# Mutations in a nanobody designed against a Caloramator ROK family protein

The target is a ROK family protein from an unclassified Caloramator, possibly a single domain of it.

Target sequence: MTIHELSLMGDERAICAINRAAEYLGLAVANLINTFNPQLIVLGGDLIDVNDYYLNGTIENAKKYALPDLYESCTIKRADTKGDAIIKGATVLVLDNLFDNI

Starting nanobody, numbered sequentially along the chain: QVQLVESGGGSVQAGGSLRLSCAASGVTLSNYNTGWFRQAPGKQREFVAAIFEKDDGIYYADSVKGRFTITRDNAKNTMYLQMDSLKPEDTAVYYCNAVIPSPGGYIYPYWGQGTQVTVSS

Modelled complex:
């Protein structure tokens, strides 16, 4: 079973790993927001693409550490299967493959 | 406050059946991923069965497939585990859980107190 499936089932190790990874990625997203003042951050990766606990945890951690005005002017979302290819402007792409090596 | 209360445990001979219940309060079970785990003496807690928040996600551990059935009664806010063809290896304390996200994005598995199942040879 994948970390994604284990987290949905309540496996404590998978949940702990997701909580810690969301804290790490959220802090990184906040640093990008504070550094670049982007309008859009697009998150991608095997786990972030499918696991809502990870996505939402990342967004909440970014909110916690980003400057409030910059956070509120920035959209953070998961990559769409095709829609994000059309997005233009100040965009930051973050790929997270942390769980590939667990 | 979230409370999960298991019931229906007991002693049974090998080949017998039991039905466990997990009654929930302070949370609506159908809004979350929920399931059953068990812990035998001297072993770590192990997965048994789960119902995902979405209607089509039911999963079983390989050791219980075809013998156990997980269901949920949303009107009673209660989850069940029907255990058939019980084996001595199924002897354990059975726990229900719900995986609940907090407002800060941290996720928590909530557990009941457990109900003992004992299967004699």
């Amino acid at each position: 079973m994948t970390i994604h499936e284990l987290s949905l089932m309540g496996d404590e190790r998978a949940i702990c790993a997701i909580n810690r990874a969301a804290e790490y990625l959220g802090l990184a997203v906040a640093n990008l927001i504070n550094t670049f003042n982007p309008q859009l951050i697009v998150l991608g990766g095997d786990l972030i693409d499918v696991n809502d606990y990870y996505l939402n945890g990342t967004i909440e951690n970014a909110k916690k550490y980003a400057l409030p005005d910059l956070y509120e002017s920035c959209t953070i979302k998961r990559a769409d299967t095709k829609g994000d290819a059309i997005i233009k402007g100040a965009t930051v792409l973050v790929l997270d493959n942390l769980f590939d090596n667990i | 406050q979230v409370q999960l209360v298991e019931s229906g445990g007991g002693s049974v001979q090998a080949g017998g059946s039991l039905r466990l219940s997990c009654a929930a309060s302070g949370v609506t079970l159908s809004n979350y991923n929920t399931g059953w785990f068990r812990q035998a003496p001297g072993k770590q807690r192990e997965f048994v069965a789960a119902i995902f928040e979405k209607d089509d996600g039911i999963y079983y551990a390989d050791s219980v497939k075809g013998r156990f059935t997980i269901t949920r009664d949303n009107a009673k806010n209660t989850m069940y585990l029907q255990m058939d063809s019980l084996k001595p290896e199924d002897t354990a304390v059975y726990y229900c859980n719900a995986v609940i996200p907090s407002p800060g994005g941290y996720i928590y598995p909530y557990w009941g107190q457990g109900t003992q199942v004992t299967v004699s040879s």

All structures and mutation effects described here are computed, and none is measured by experiment.

## F52V

The F52V variant is predicted to bind about as well as the starting design, and it is not kept. In CDR2, Phe52 packs against target Leu8 and Met9, whereas the smaller valine reaches only Leu8. Binder Phe47 also loses target Met1, while binder Asn33 gains a hydrogen bond to the Leu8 backbone, which may offset the lost packing.

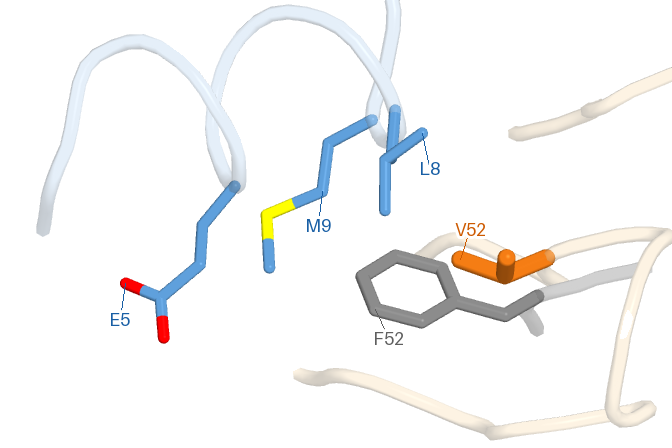
F52V, with the old side chain in gray, the new one in orange and target Glu5, Leu8 and Met9 in blue. In every panel, a dashed line is a polar contact in that particular model; the description keeps to bonds found in a majority of the models.

## P109Y

When P109Y is put into the binder, predicted affinity falls. Pro109, in CDR3, rests against target Glu12 and Ile15. The tyrosine variant cannot be placed reliably on the target, possibly because its ring is too large for this space.

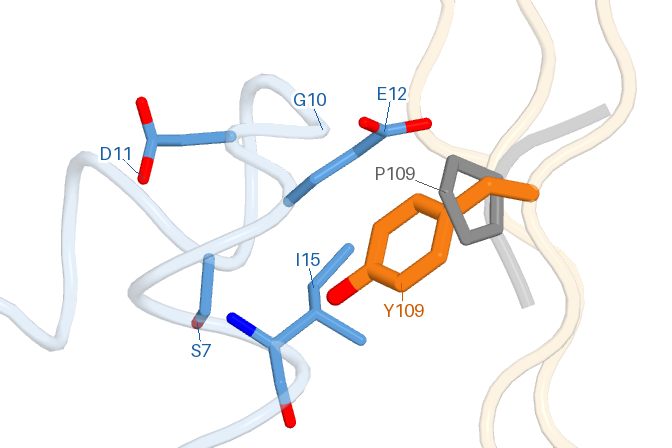
P109Y, overlaid on the earlier pose, with target Gly10, Glu12 and Ile15.

## N33V

Following N33V, the binder is expected to bind less tightly. Asn33, in CDR1, lies against target Leu8 and hydrogen-bonds to target Tyr53. A valine side chain cannot form that bond, which may be why no dependable pose emerges.

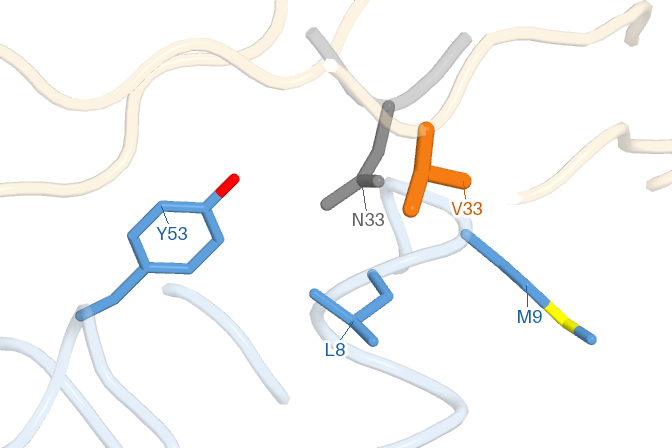
N33V beside target Leu8, Met9 and Tyr53.

## N97F

Introducing N97F gives looser predicted binding. Asn97, at the base of CDR3, only grazes target Met9 and Gly10. With phenylalanine the binding pose becomes uncertain, suggesting that this light contact leaves too little room for an aromatic ring.

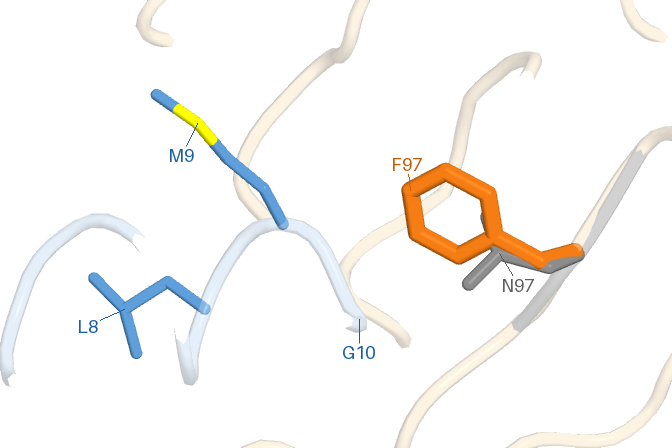
N97F, overlaid on the earlier pose, with target Leu8, Met9 and Gly10.

## N33F

The binder bearing N33F underperforms the best design so far, still the starting one, in predicted binding. Like valine, phenylalanine removes the amide that bonds to target Tyr53 and yields no reliable pose. Hydrophobic surface, small or large, appears to be a poor substitute for this polar contact.

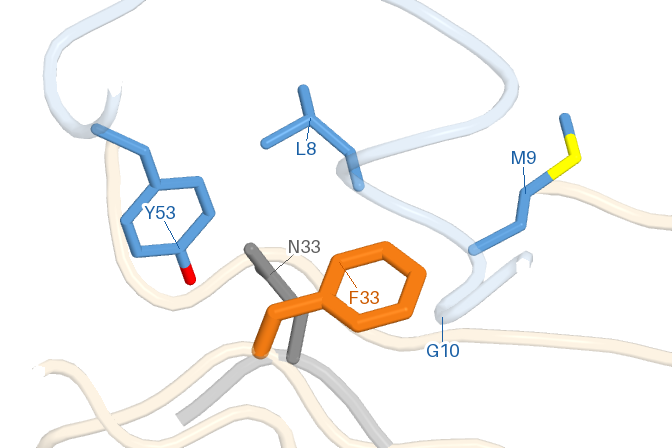
N33F beside target Leu8, Met9, Gly10 and Tyr53.

## G104V

Against the best design so far, the G104V variant is predicted to bind more weakly. Gly104, in CDR3, just brushes target Glu60, and the variant has no well-defined pose. Glycine allows backbone angles that valine resists, so the mutation may disturb the loop.

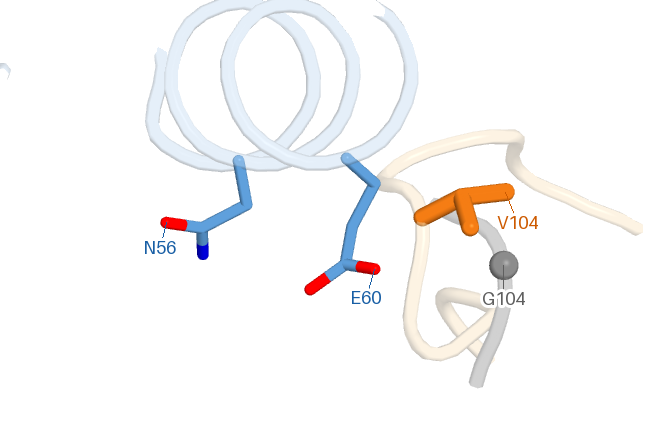
G104V, overlaid on the earlier pose, with target Asn56 and Glu60.

## Y59R

With Y59R in the binder, predicted affinity rises, and this variant becomes the best design so far. Tyr59, in CDR2, makes only slight contact with target Met9. Arginine reaches target Met1 and Glu5 as well, though all three contacts are light, and binder Phe47 no longer packs on Met1. A positive charge near the acidic Glu5 plausibly explains the gain.

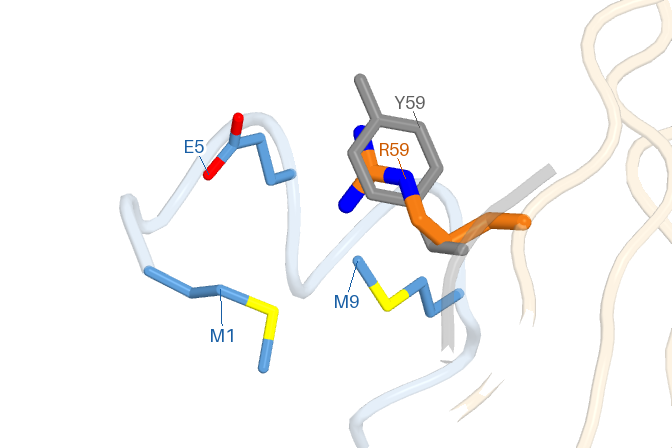
Y59R beside target Met1, Glu5 and Met9.

## V99W

Following V99W, the binder is predicted to hold the target far less tightly. Val99, in CDR3, packs against the helical target residues Ile15 and Tyr53. Tryptophan probably overfills this space, and the variant cannot be positioned with confidence.

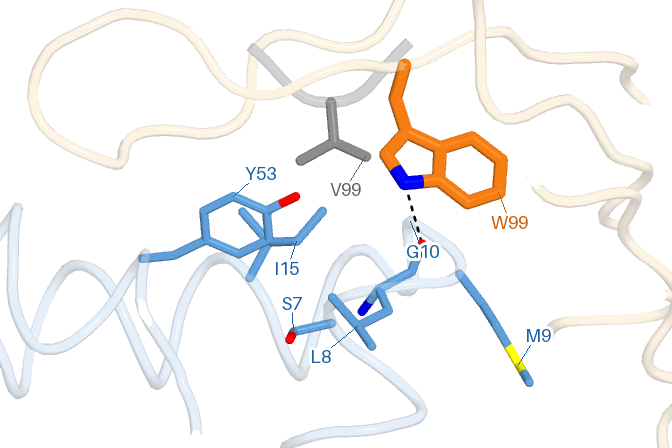
V99W among target Leu8, Met9, Ile15 and Tyr53.

## G105V

Introducing G105V leaves predicted binding roughly steady, and the mutation is not adopted. Gly105, in CDR3, skims target Asn19, Gly57 and Glu60, while valine skims only Tyr53 in a shifted pose.

Binder Asn33 trades its Leu8 packing and Tyr53 hydrogen bond for a bond to the target Leu8 backbone, and binder Phe47 leaves target Met9. In the framework, Phe37 gains packing on target Asp11 and Gln44 bonds to target Arg13. These changes appear to balance.

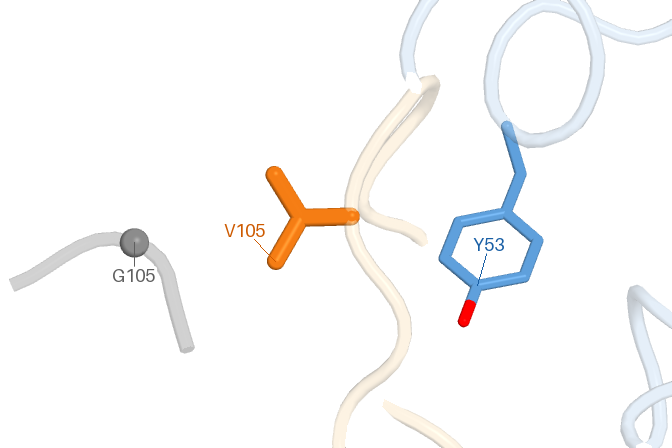
G105V near target Tyr53, with the old binder overlaid on the new pose.

## I107V

The binder bearing I107V is predicted to outperform the best design so far, and the mutation is carried forward alongside Y59R. At this CDR3 position, both residues pack against target Ile15 and Tyr53 and form a backbone hydrogen bond to target Asn19. The unchanged contacts do not explain the gain, although valine, one carbon smaller, may fit more easily.

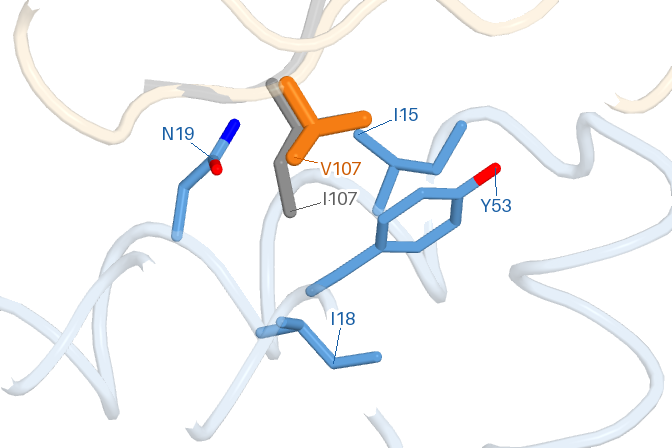
I107V beside target Ile15, Ile18, Asn19 and Tyr53.

## G105P

Compared with the best design so far, the G105P variant has much weaker predicted binding. Proline replaces glycine's light contacts with packing on target Asn56, and binder Gln44 now packs on target Arg13. Added contacts do not account for the loss, which may instead reflect proline's rigid ring constraining the CDR3 backbone.

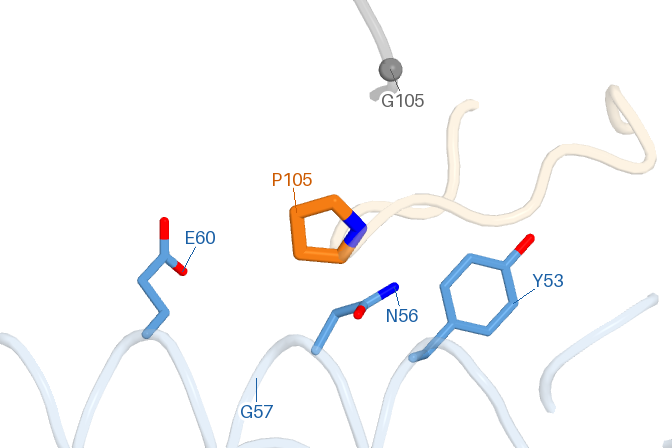
G105P near target Tyr53, Asn56, Gly57 and Glu60, with the old binder overlaid on the new pose.

## P101D

Putting P101D into the binder lowers predicted affinity. Pro101, in CDR3, packs against target Tyr53, whereas aspartate keeps no consistent contact with the target. Losing the proline ring probably costs both a nonpolar surface for Tyr53 and some loop rigidity.

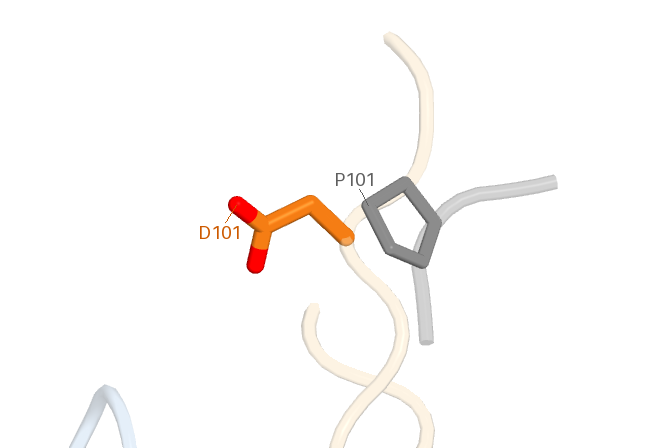
P101D, with the old binder overlaid on the new pose and no target residue close enough to draw.

## G105Y

After G105Y, the binder is expected to bind less tightly. Tyrosine exchanges glycine's light contacts for equally light ones with target Tyr53 and Asn56, and binder Gln44 gains packing on target Arg13. The large ring seems to find no useful surface. Since valine is tolerated here, the cost likely depends on the replacement more than on losing glycine.

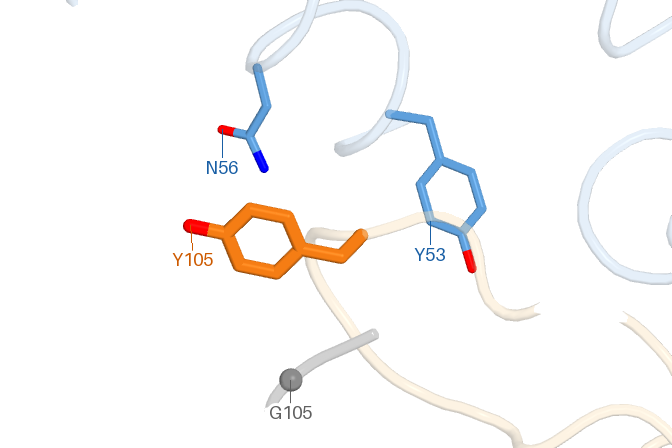
G105Y near target Tyr53 and Asn56, with the old binder overlaid on the new pose.

## V107N

Introducing V107N gives far looser predicted binding. Asparagine retains neither valine's packing on target Ile15 and Tyr53 nor its backbone bond to target Asn19. The pose shifts, and binder Gln44 comes to rest against target Arg13. Nonpolar packing, which both isoleucine and valine supply, probably holds this stretch of backbone in position to bond.

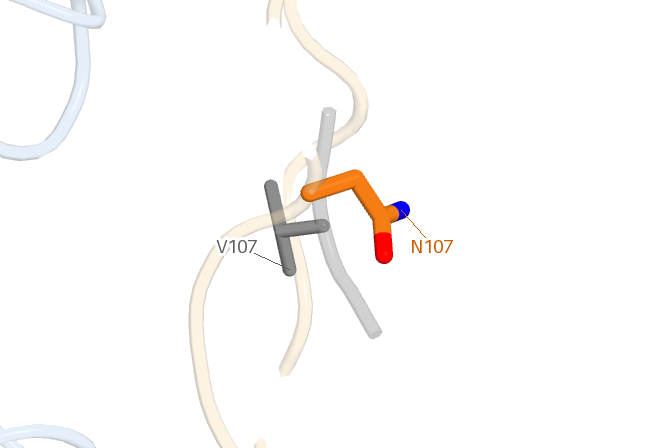
V107N, with the old binder overlaid on the new pose and no target residue close enough to draw.

## P109V

The binder bearing P109V outperforms the best design so far by a large predicted margin, and the mutation joins Y59R and I107V. Valine preserves proline's packing on target Glu12 and Ile15, and binder Phe37 gains contact with Gly10 in the adjacent target loop. One added contact hardly explains so large an effect. Valine may let the backbone settle closer while avoiding the bulk of tyrosine.

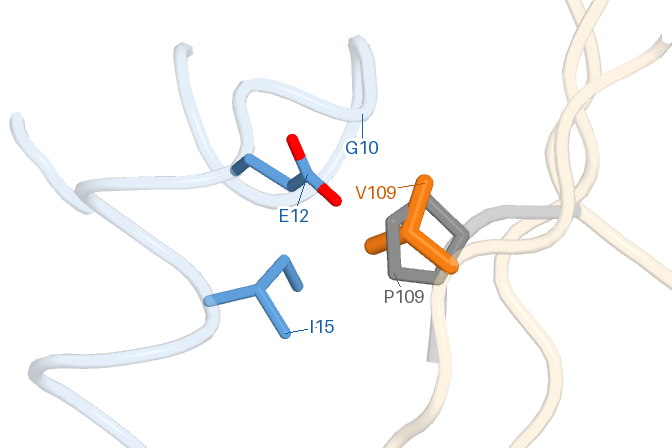
P109V beside target Gly10, Glu12 and Ile15.

## P101V

Relative to the best design so far, the P101V variant is predicted to bind much more weakly. The pose shifts, and valine packs on target Leu8 instead of Tyr53. Binder Asn33 likewise moves its hydrogen bond from Tyr53 to the Leu8 backbone. Binder Phe37 exchanges target Gly10 for Asp11, binder Phe47 loses target Met9, and binder Gln44 meets target Arg13.

Both a charged and a nonpolar replacement lose Tyr53, which suggests that proline's particular shape matters at position 101.

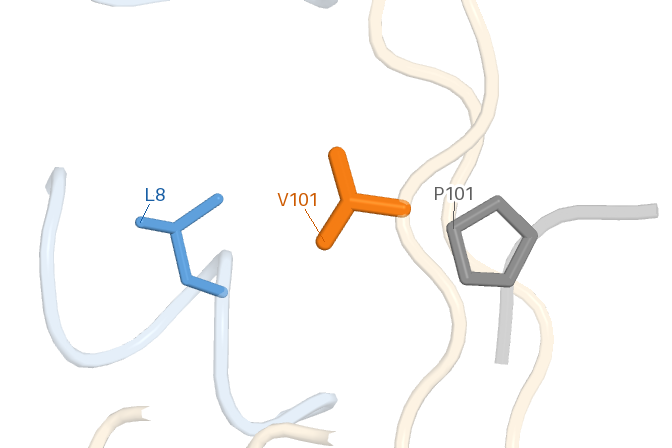
P101V near target Leu8, with the old binder overlaid on the new pose.

## Y106R

When Y106R is put into the binder, predicted affinity holds about level, so Tyr106 is retained. Arginine keeps this CDR3 position's packing on target Asn19 and adds a salt bridge to target Glu23. Binder Arg59 and Val109 also gain packing on target Met1 and Gly10, respectively. These additions bring no clear benefit, perhaps because the charged groups must give up water to pair.

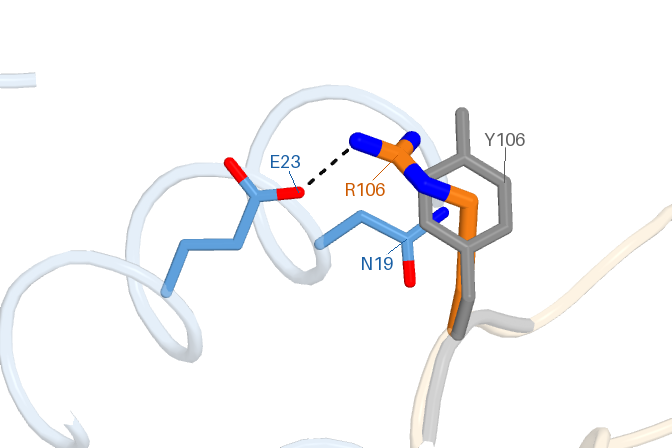
Y106R beside target Asn19 and Glu23.

## V109K

Following V109K, the binder is predicted to bind far less tightly. Valine's packing on target Glu12 and Ile15 gives way to an unreliable pose, even though lysine could in principle pair with Glu12. Together with the tyrosine variant, this suggests that the site suits a compact, nonpolar side chain.

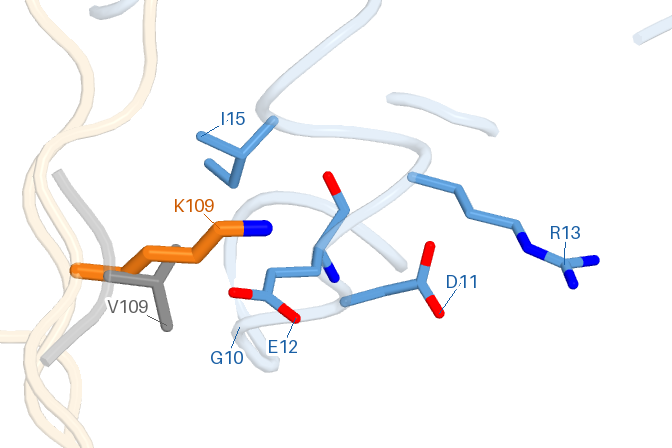
V109K, overlaid on the earlier pose, with target Asp11, Glu12, Arg13 and Ile15.

## The final design

The best design overall carries Y59R, I107V and P109V. It is predicted to bind far better than the starting nanobody, with a confidently modelled interface in which binder Arg59 forms a salt bridge with target Glu5.

Final sequence: QVQLVESGGGSVQAGGSLRLSCAASGVTLSNYNTGWFRQAPGKQREFVAAIFEKDDGIRYADSVKGRFTITRDNAKNTMYLQMDSLKPEDTAVYYCNAVIPSPGGYVYVYWGQGTQVTVSS

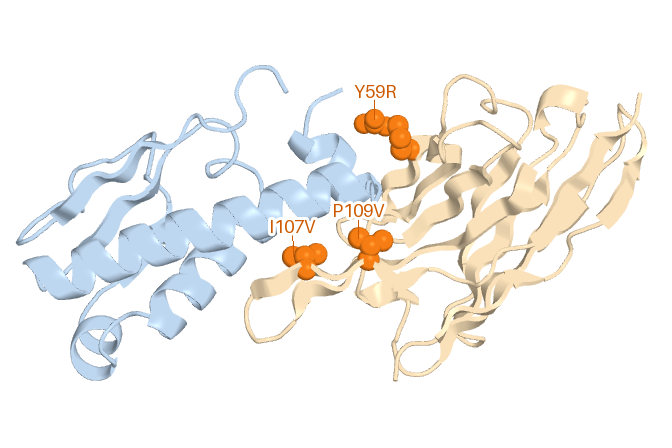
The final complex, with the target in pale blue, the binder in pale orange and the mutated side chains as orange spheres.

## What the target wants from a binder

The predictions favor compact, nonpolar side chains against the helical surface around target Ile15 and Tyr53. Binder Val99 packs on Tyr53, Val107 on both residues, and Val109 on Ile15 and Glu12. Binder Pro101 also meets Tyr53 and appears to need its ring.

Polar contacts are favored at specific points: binder Asn33 with target Tyr53, the backbone of binder Val107 with target Asn19, and binder Arg59 with target Glu5. Binder Trp111 both packs on and hydrogen-bonds to target Glu12, and binder Phe37, Phe47 and Phe52 cover target Met9. Of these four aromatic residues, only Phe52 is varied, and it tolerates valine. Position 106 accepts tyrosine or arginine against target Asn19.

The predictions disfavor large rings at binder positions 97, 99, 105 and 109, and hydrophobic replacements for Asn33. They also argue against asparagine at 107, lysine at 109, aspartate or valine at 101, valine at 104 and proline at 105. Across these variants, a close fit that preserves the contacts with target Ile15 and Tyr53 appears to matter more than added bulk or extra contacts.